The starting design is a 67-residue minibinder that lays two helices against a largely helical face of its target, a phage metallopeptidase domain-containing protein from the Terrabacteria group. All structures and effects on binding described here are computed estimates, and none has been tested by experiment.

The target sequence, which may be one domain of the full protein: MKEKLARFGVDYASKILGLSEIEVHFKPQKFFKCNQTNASFLSDGYYIVISTDWLETANELDILKCSFHETRHAYQRACIDYPEIIYHDPKVVEIWHKDFEDYKRPGHDHYLNQEIEKDAIAFSDRLIEDIIDRANKKGDNNGKSINGF

The starting binder: MLTEERRERIEIEREAMKEAFRAVVKQAGKKKGLTEEEQERAFEAFFEDFKEFYEEYMEELLEEEER

Predicted structure:
């Protein structure tokens, strides 16, 4: 179930971002260079790898946030590689491009200061917030539950 | 064409994933300070919009596993 939830999270975010299907692979923690890395987007193959060891202990919210986070990296890379198809502000894309070239892994002092990581965290938070705010949107937009009595 | 066993398996997997999404909403809702009732309303609203995509997605995923 946790692997299916993770794959779903990638596919859901991919659809929102206008991306093609992204392959998701599940590997033991020993396959990751850094023991603090739970998942990674690999830009040279355009795929996501998720630690099976981390999945065993992760809760459902963390799994979904992780999937959204890594899918945002695919979006960032697509903006760099295919700007005529996937558009984003070129000034921002240039900053993302530099961060991909000099990437710092989890555990490095500057990991969270990287703009690609800040953007991925913000995207993940926005999607989760949208999910939990839908009842308010439904009440406002669908006024029929108030009037349909 | 689906057999009775495949239809039951699809339904079991569908319910398990629905409960995983309920857990996501409850976990996020707790962090935001939502009550249990607010959490349930958020889940129902999300799942209503999402249901059609999810049902198709689960059928395709299970078909891939059987190939």
């Amino acid at each position: 179930m946790k692997e299916k939830l993770a794959r779903f999270g990638v596919d859901y975010a991919s659809k929102i971002l206008g991306l093609s299907e992204i392959e998701v692979h599940f590997k033991p923690q020993k396959f990751f260079k850094c023991n603090q890395t739970n998942a990674s987007f690999l830009s040279d193959g355009y795929y996501i790898v998720i630690s099976t060891d981390w999945l065993e202990t992760a809760n459902e919210l963390d799994i979904l946030k992780c999937s959204f986070h890594e899918t945002r990296h695919a979006y960032q890379r697509a903006c760099i590689d295919y700007p005529e198809i996937i558009y984003h502000d070129p000034k921002v894309v240039e900053i993302w491009h530099k961060d991909f070239e000099d990437y710092k892994r989890p555990g490095h002092d500057h990991y969270l200061n990287q703009e690609i990581e800040k953007d991925a965290i913000a995207f993940s938070d926005r999607l989760i917030e949208d999910i939990i705010d839908r009842a308010n949107k439904k009440g406002d937009n669908n006024g029929k539950s108030i009037n349909g009595f | 064409m689906l057999t009775e066993e495949r239809r039951e398996r699809i339904e079991i997997e569908r319910e398990a994933m629905k409960e995983a999404f309920r857990a996501v909403v409850k976990q996020a809702g707790k962090k935001k300070g939502l009550t249990e009732e607010e959490q349930e309303r958020a889940f129902e609203a999300f799942f209503e919009d999402f249901k059609e995509f999810y049902e198709e997605y689960m059928e395709e995923l299970l078909e891939e596993e059987e190939r």

On the binder's first helix, Met17, Ala20 and Phe21 gather around target Leu5. Further along, Val24, Gln27 and Ala28 meet target Leu61, with Gln27 hydrogen bonding to its backbone and to neighboring Glu60. On the second helix, Phe46 rests against target Ile131 and Arg134, while Phe50, Phe53 and Tyr57 surround target Phe8. Salt bridges link binder Glu13 and Glu65 to target Lys4, binder Lys32 to target Glu129, and binder Asp49 to target Arg134 and Lys138. This design is the first baseline, meaning the best so far, and each step is made on the current baseline and compared with it.

In the presence of A20Q+Q27N+R41K, predicted binding appears diminished. The variant cannot be placed reliably, so only the old contacts offer clues. Glutamine brings a polar group to a position beside target Leu5, and asparagine may be too short to keep the hydrogen bonds of binder Gln27. The starting design remains the baseline.

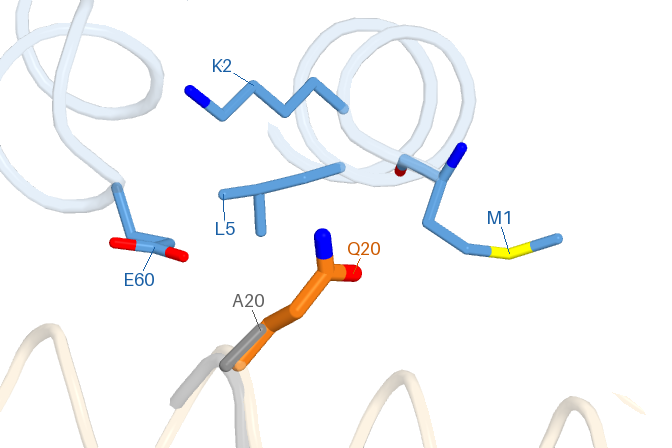
A20Q with target Met1, Lys2, Leu5 and Glu60, showing the old side chain in gray, the new one in orange and target residues in blue. In every panel, a dashed line is a polar contact in that particular model; the discussion ignores those that don't recur across predictions.

The next step, A28I+F46Y, is a predicted regression from the baseline. Binder Ile28 reaches beyond target Leu61 to Ile128 and Ile132, and binder Tyr46 trades target Arg134 for Ala135. Meanwhile, binder Ala42 and Ala45 lose contact with target Ile132 and Arg134, respectively. Added bulk may be nudging the second helix aside, a reminder that gains in one place can cost contacts in another.

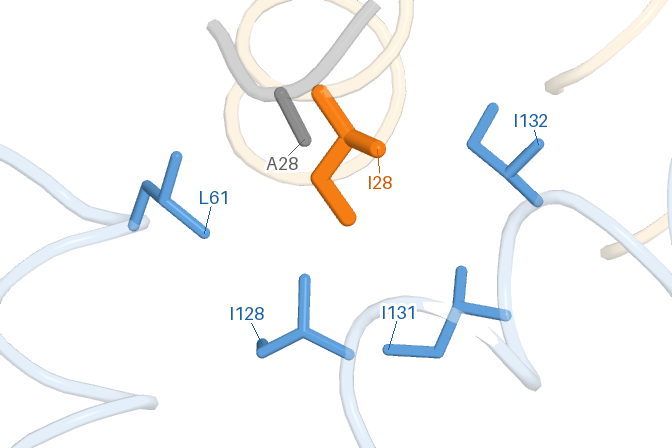
A28I with target Leu61, Ile128, Ile131 and Ile132.

V25W+A28M+R41V leaves the design a weaker binder in the model. The new Trp25 and Met28 both reach target Ile132, but binder Lys32 and Ala42 lose their hold on it, and Val41 makes no lasting contact. The larger side chains seem to displace existing packing, though their separate effects are unknown.

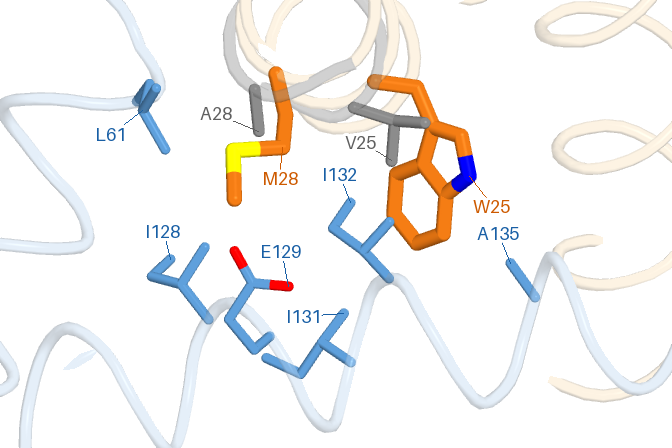
A28M and V25W with target Leu61, Ile128, Glu129, Ile131, Ile132 and Ala135.

In terms of binding the target, A20Y+V24M+F46D is expected to make the binder far inferior to the baseline. No dependable pose emerges. Aspartate puts a charge where a ring lay against target Ile131, and burying an unpaired charge is generally costly. The larger residues at binder positions 20 and 24 might also crowd the interface.

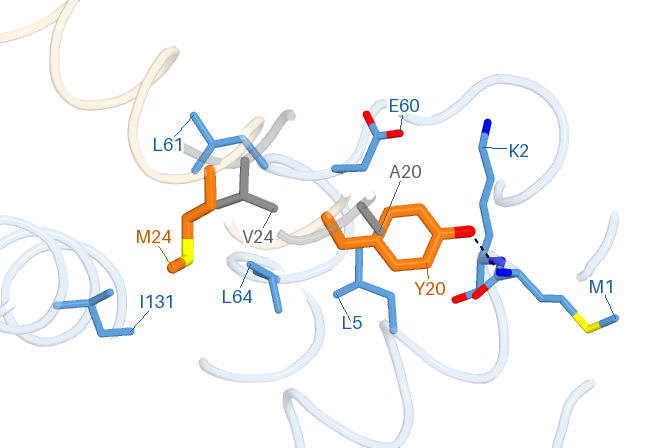
V24M and A20Y with target Met1, Leu5, Glu60, Leu61 and Leu64.

With M17Q+F21M+F46A, modeled binding appears greatly diminished, and the binder's position is uncertain. The original side chains covered target Leu5, Phe8 and Ile131. Making one polar and stripping the rings from the others probably removes hydrophobic support from both helices at once.

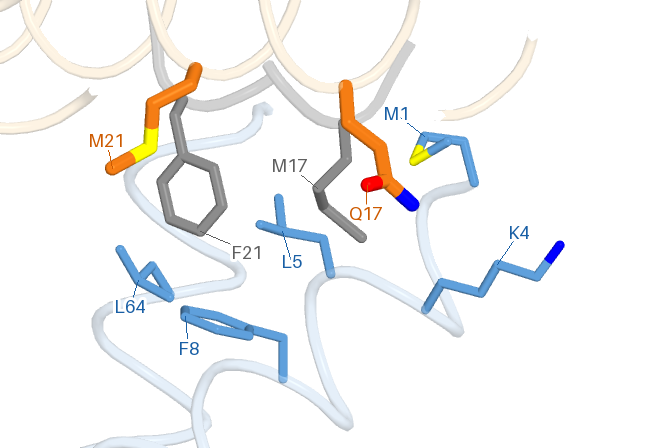
M17Q and F21M, laid onto the earlier design's pose, with target Met1, Lys4, Leu5, Phe8 and Leu64.

For Q27F+A28M+Y57I, the prediction is a large regression, without a trustworthy structure to inspect. Phenylalanine cannot supply the side-chain hydrogen bonds of binder Gln27. Likewise, isoleucine lacks the hydroxyl with which binder Tyr57 can bond to target Asp11 and the backbone of Phe8. Either loss could matter, as could the bulk of binder Met28.

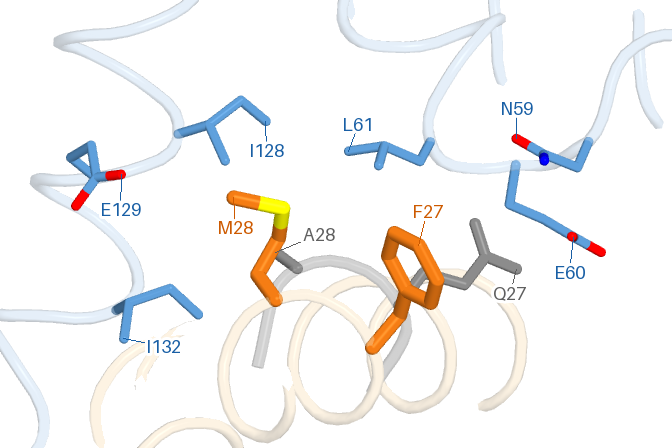
A28M and Q27F with target Asn59, Glu60, Leu61, Ile128 and Ile132.

E13Q+F46Y+F53Y leaves a binder that is predicted to be weaker. The model settles on no clear arrangement, although each change looks conservative. Glutamine gives up the charge that paired with target Lys4, and the tyrosines add hydroxyls that may lack partners near target Ile131 and Phe8.

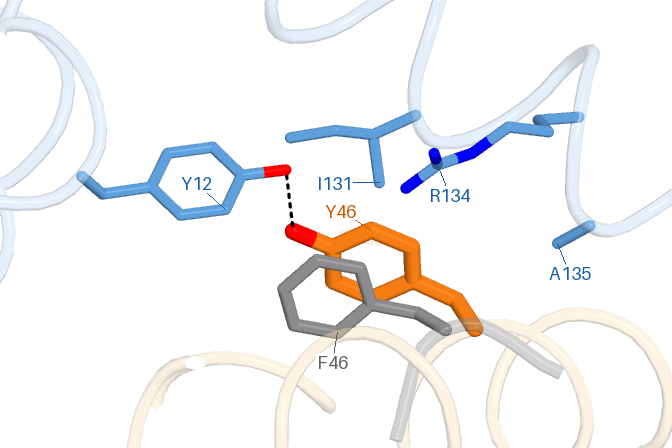
F46Y with target Tyr12, Ile131, Arg134 and Ala135.

In computed binding, K31V+R41F puts the binder on par with the baseline. Valine removes a positive charge near target Lys65 but also gives up contact with target Leu61. Binder Phe41 settles against target Ala135, which arginine only grazed. These effects may be small or may cancel, and the changes are not kept.

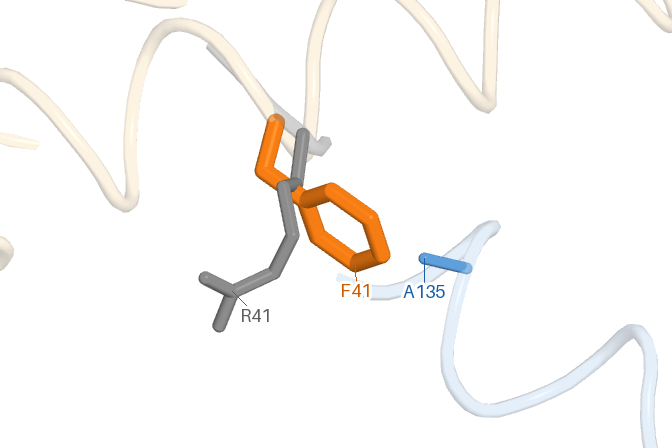
R41F with target Ala135.

In the presence of F53L+L61W, predicted binding appears essentially unaffected. Binder Leu53 only brushes target Tyr12, where phenylalanine lay against Phe8 and Lys15, and binder Trp61 loses the leucine's contact with target Lys4. The contacts do not explain why these losses are tolerated. The baseline stays.

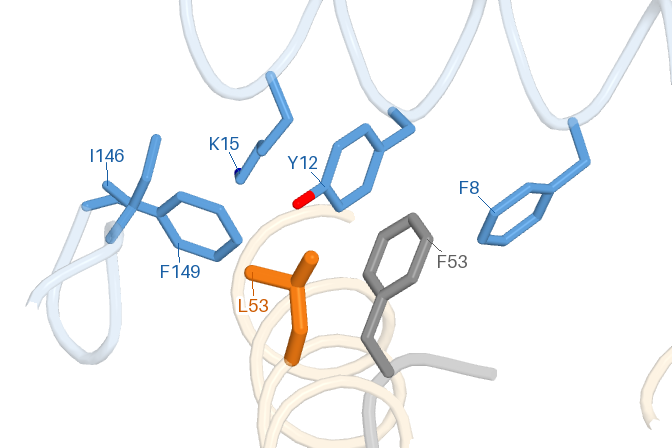
F53L with target Phe8, Tyr12, Lys15, Ile146 and Phe149.

The step E13K+Q27Y+K32E is computed to be a regression, and its pose is unresolved. Both charge reversals remove salt bridges, potentially setting lysine beside target Lys4 and glutamate beside target Glu129. Tyrosine also replaces the amide that bonded to target Glu60 and Leu61. The blame cannot be assigned to any one change.

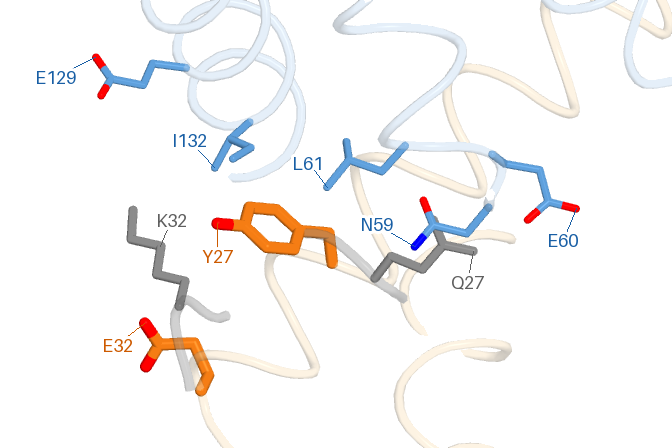
Q27Y and K32E with target Asn59, Glu60, Leu61, Glu129 and Ile132.

Q27N+F46E leaves the design a far weaker binder by prediction, with no reliable placement. A shortened amide at binder position 27 and a carboxylate facing target Ile131 are both plausible causes. Every replacement of binder Gln27 or Phe46 so far has come in a losing variant, though always alongside other changes.

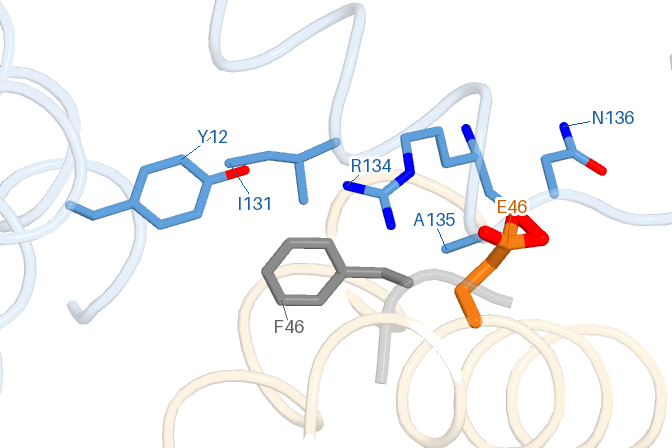
F46E with target Tyr12, Ile131, Arg134, Ala135 and Asn136.

In terms of binding the target, V24A+K32E+F53W is predicted to make the binder superior to the baseline. Binder Trp53 keeps target Phe8 and Lys15 and adds Tyr12, which binder Phe50 releases. The smaller Ala24 still meets target Glu60 and Leu64 but leaves Leu61, and binder Val25 now reaches target Ile131.

Binder Glu32 exchanges a salt bridge with target Glu129 for a like-charge approach. The broader ring or a better-seated first helix may outweigh that apparent cost, but neither is tested alone. All three changes enter the new baseline.

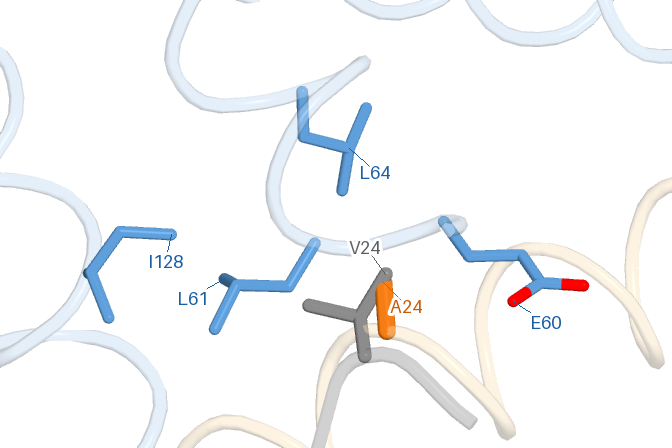
V24A with target Glu60, Leu61, Leu64 and Ile128.

With A20L+A45G added, modeled binding appears greatly enhanced. Binder Leu20 retains target Met1 and Leu5 and extends to Glu60. Gly45 barely reaches target Arg134, whereas alanine rested on both Arg134 and Ala135. Hydrogen bonds to the target backbone appear, from binder Gln27 to Glu60 and from binder Arg41 to Ala135, although some packing is lost, including binder Val25 on target Ile131.

Leucine may fill hydrophobic space that suited the polar glutamine or bulkier tyrosine less well, while glycine may let the second helix sit closer. Their contributions cannot be separated, and both are carried forward.

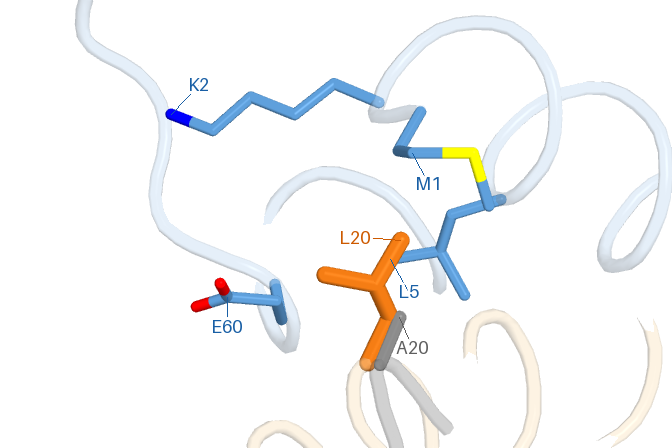
A20L with target Met1, Lys2, Leu5 and Glu60.

Y54F is a predicted improvement on the baseline. Both rings lie against target Phe8, so the contacts alone do not show why. Because the change is isolated, however, the gain can be traced to removing the hydroxyl, which may be costly to take out of water in this hydrophobic setting. Phe54 joins the baseline.

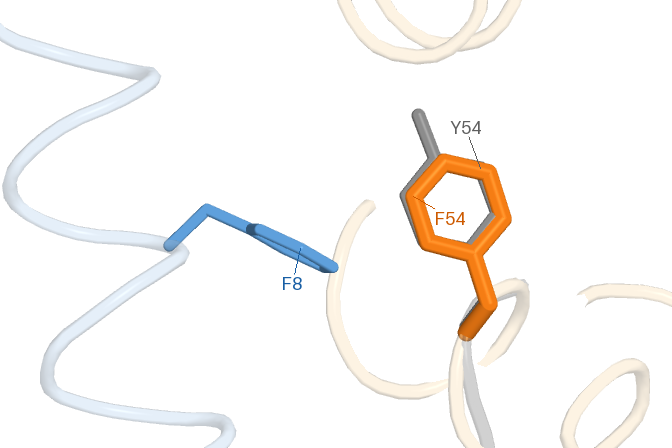
Y54F with target Phe8.

F21I+E36P+Y57E leaves a much weaker binder in the model. Binder Ile21 keeps target Phe8 but no longer spans to Leu64 and Ile131. Binder Glu57 loses the tyrosine's packing and hydrogen bonds and puts a negative charge near target Asp11. Both are likelier causes than Pro36, at a binder position that makes no steady contact before or after.

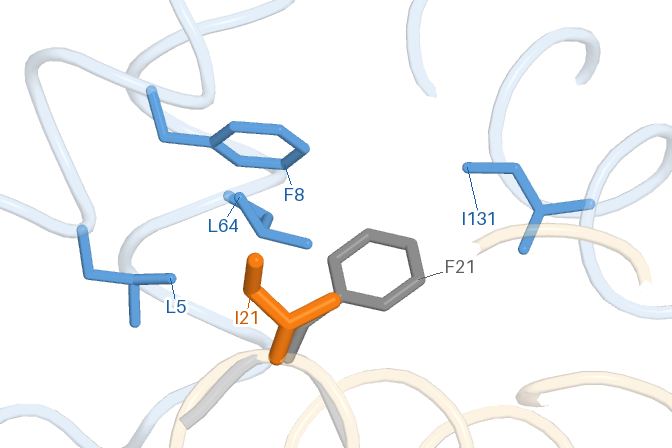
F21I with target Leu5, Phe8, Leu64 and Ile131.

As for binding the target, I10A+E64R is expected to make the binder far inferior to the baseline. Binder Glu64 paired with target Arg7 while lying near Glu21; arginine pairs with Glu21 and faces the like charge of Arg7. The backbone hydrogen bonds gained with A20L+A45G also disappear. The Arg7 pairing may be the more useful one, but binder Ile10, though it has no steady target contact, could be supporting the binder's own fold.

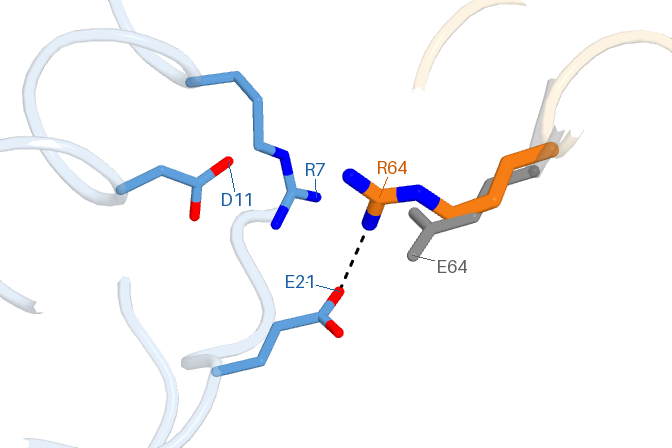
E64R with target Arg7, Asp11 and Glu21.

In the presence of K31Q+E32K+Y57E, predicted binding appears sharply diminished. Binder Gln31 removes a like charge near target Lys65, and Lys32 restores the salt bridge to target Glu129. Yet binder Glu57, while still touching target Phe8 and Asp11, again loses the hydrogen bonds and sets acid beside acid. Its presence in two large setbacks makes it the leading suspect.

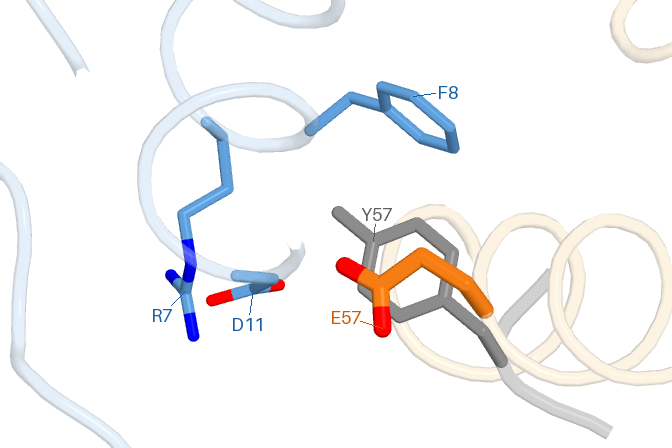
Y57E with target Arg7, Phe8 and Asp11.

A28N is computed to be a large regression from the baseline. Asparagine keeps target Leu61 and adds Ile128 and Ile132, but binder Glu32 loses target Ile132 and binder Arg41 loses its hydrogen bond to target Ala135. A polar amide probably fits poorly among these hydrophobic side chains. Since the isoleucine and methionine variants also fell behind, size is likely part of the problem.

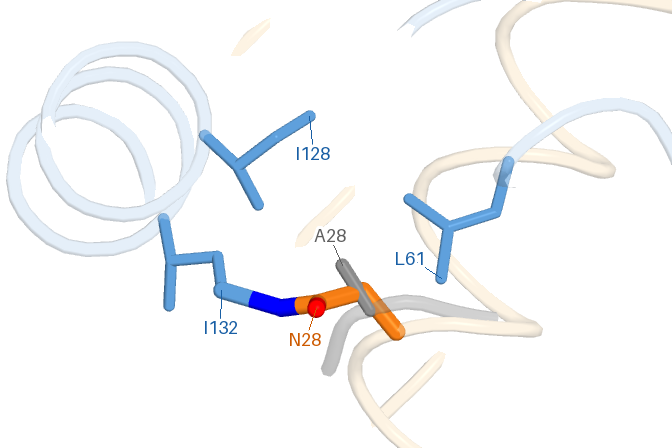
A28N with target Leu61, Ile128 and Ile132.

E36P+E60K leaves the design about an equally good binder by prediction. Neither binder position makes lasting contact with the target before or after, which fits the neutral outcome. It also suggests that Pro36 was not the main problem in F21I+E36P+Y57E. The changes are not adopted.

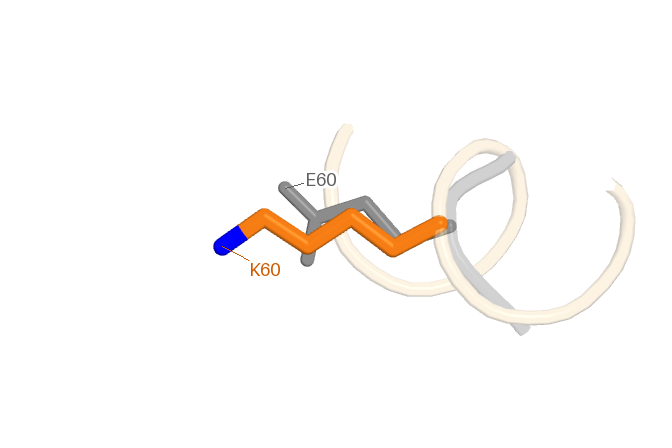
E60K on the binder, with no target residue close enough to be drawn.

The best design overall carries A20L+V24A+K32E+A45G+F53W+Y54F. It is predicted to bind far better than the starting design, and its interface is modeled with confidence.

Its sequence: MLTEERRERIEIEREAMKELFRAAVKQAGKKEGLTEEEQERAFEGFFEDFKEWFEEYMEELLEEEER

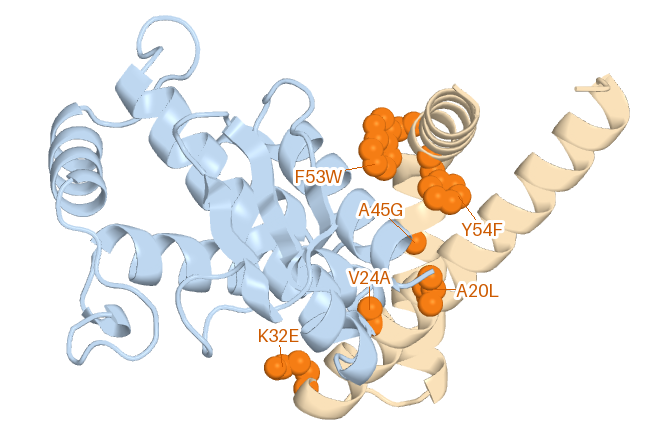
The final complex, with the target in pale blue, the binder in pale orange and side chains that differ from the start as orange spheres.

The predictions favor a binder that covers target Leu5, Phe8, Tyr12 and Ile131 with hydrophobic side chains. Met17, Leu20 and Phe21 do this from the first helix, and Phe46, Phe50, Trp53 and Phe54 from the second. The clearest single-position preferences are phenylalanine over tyrosine at 54 and alanine over asparagine at 28. Small residues at 24 and 45 also belong to the best design, though they arrived with other changes.

Around this core, the models favor well-matched polar groups: binder Gln27 bonding to target Glu60 and Leu61, binder Tyr57 to target Asp11 and the Phe8 backbone, and binder Arg41 to the backbone of target Ala135. Acidic residues at binder positions 13, 49, 64 and 65 complement target Lys4, Arg7 and Arg134, while the salt bridge to target Glu129 appears dispensable. The predictions argue against enlarging binder Ala28 and, on the evidence of combined changes, against replacing Phe21, Gln27 or Phe46, placing an acid at 57, or reversing the charge at 64.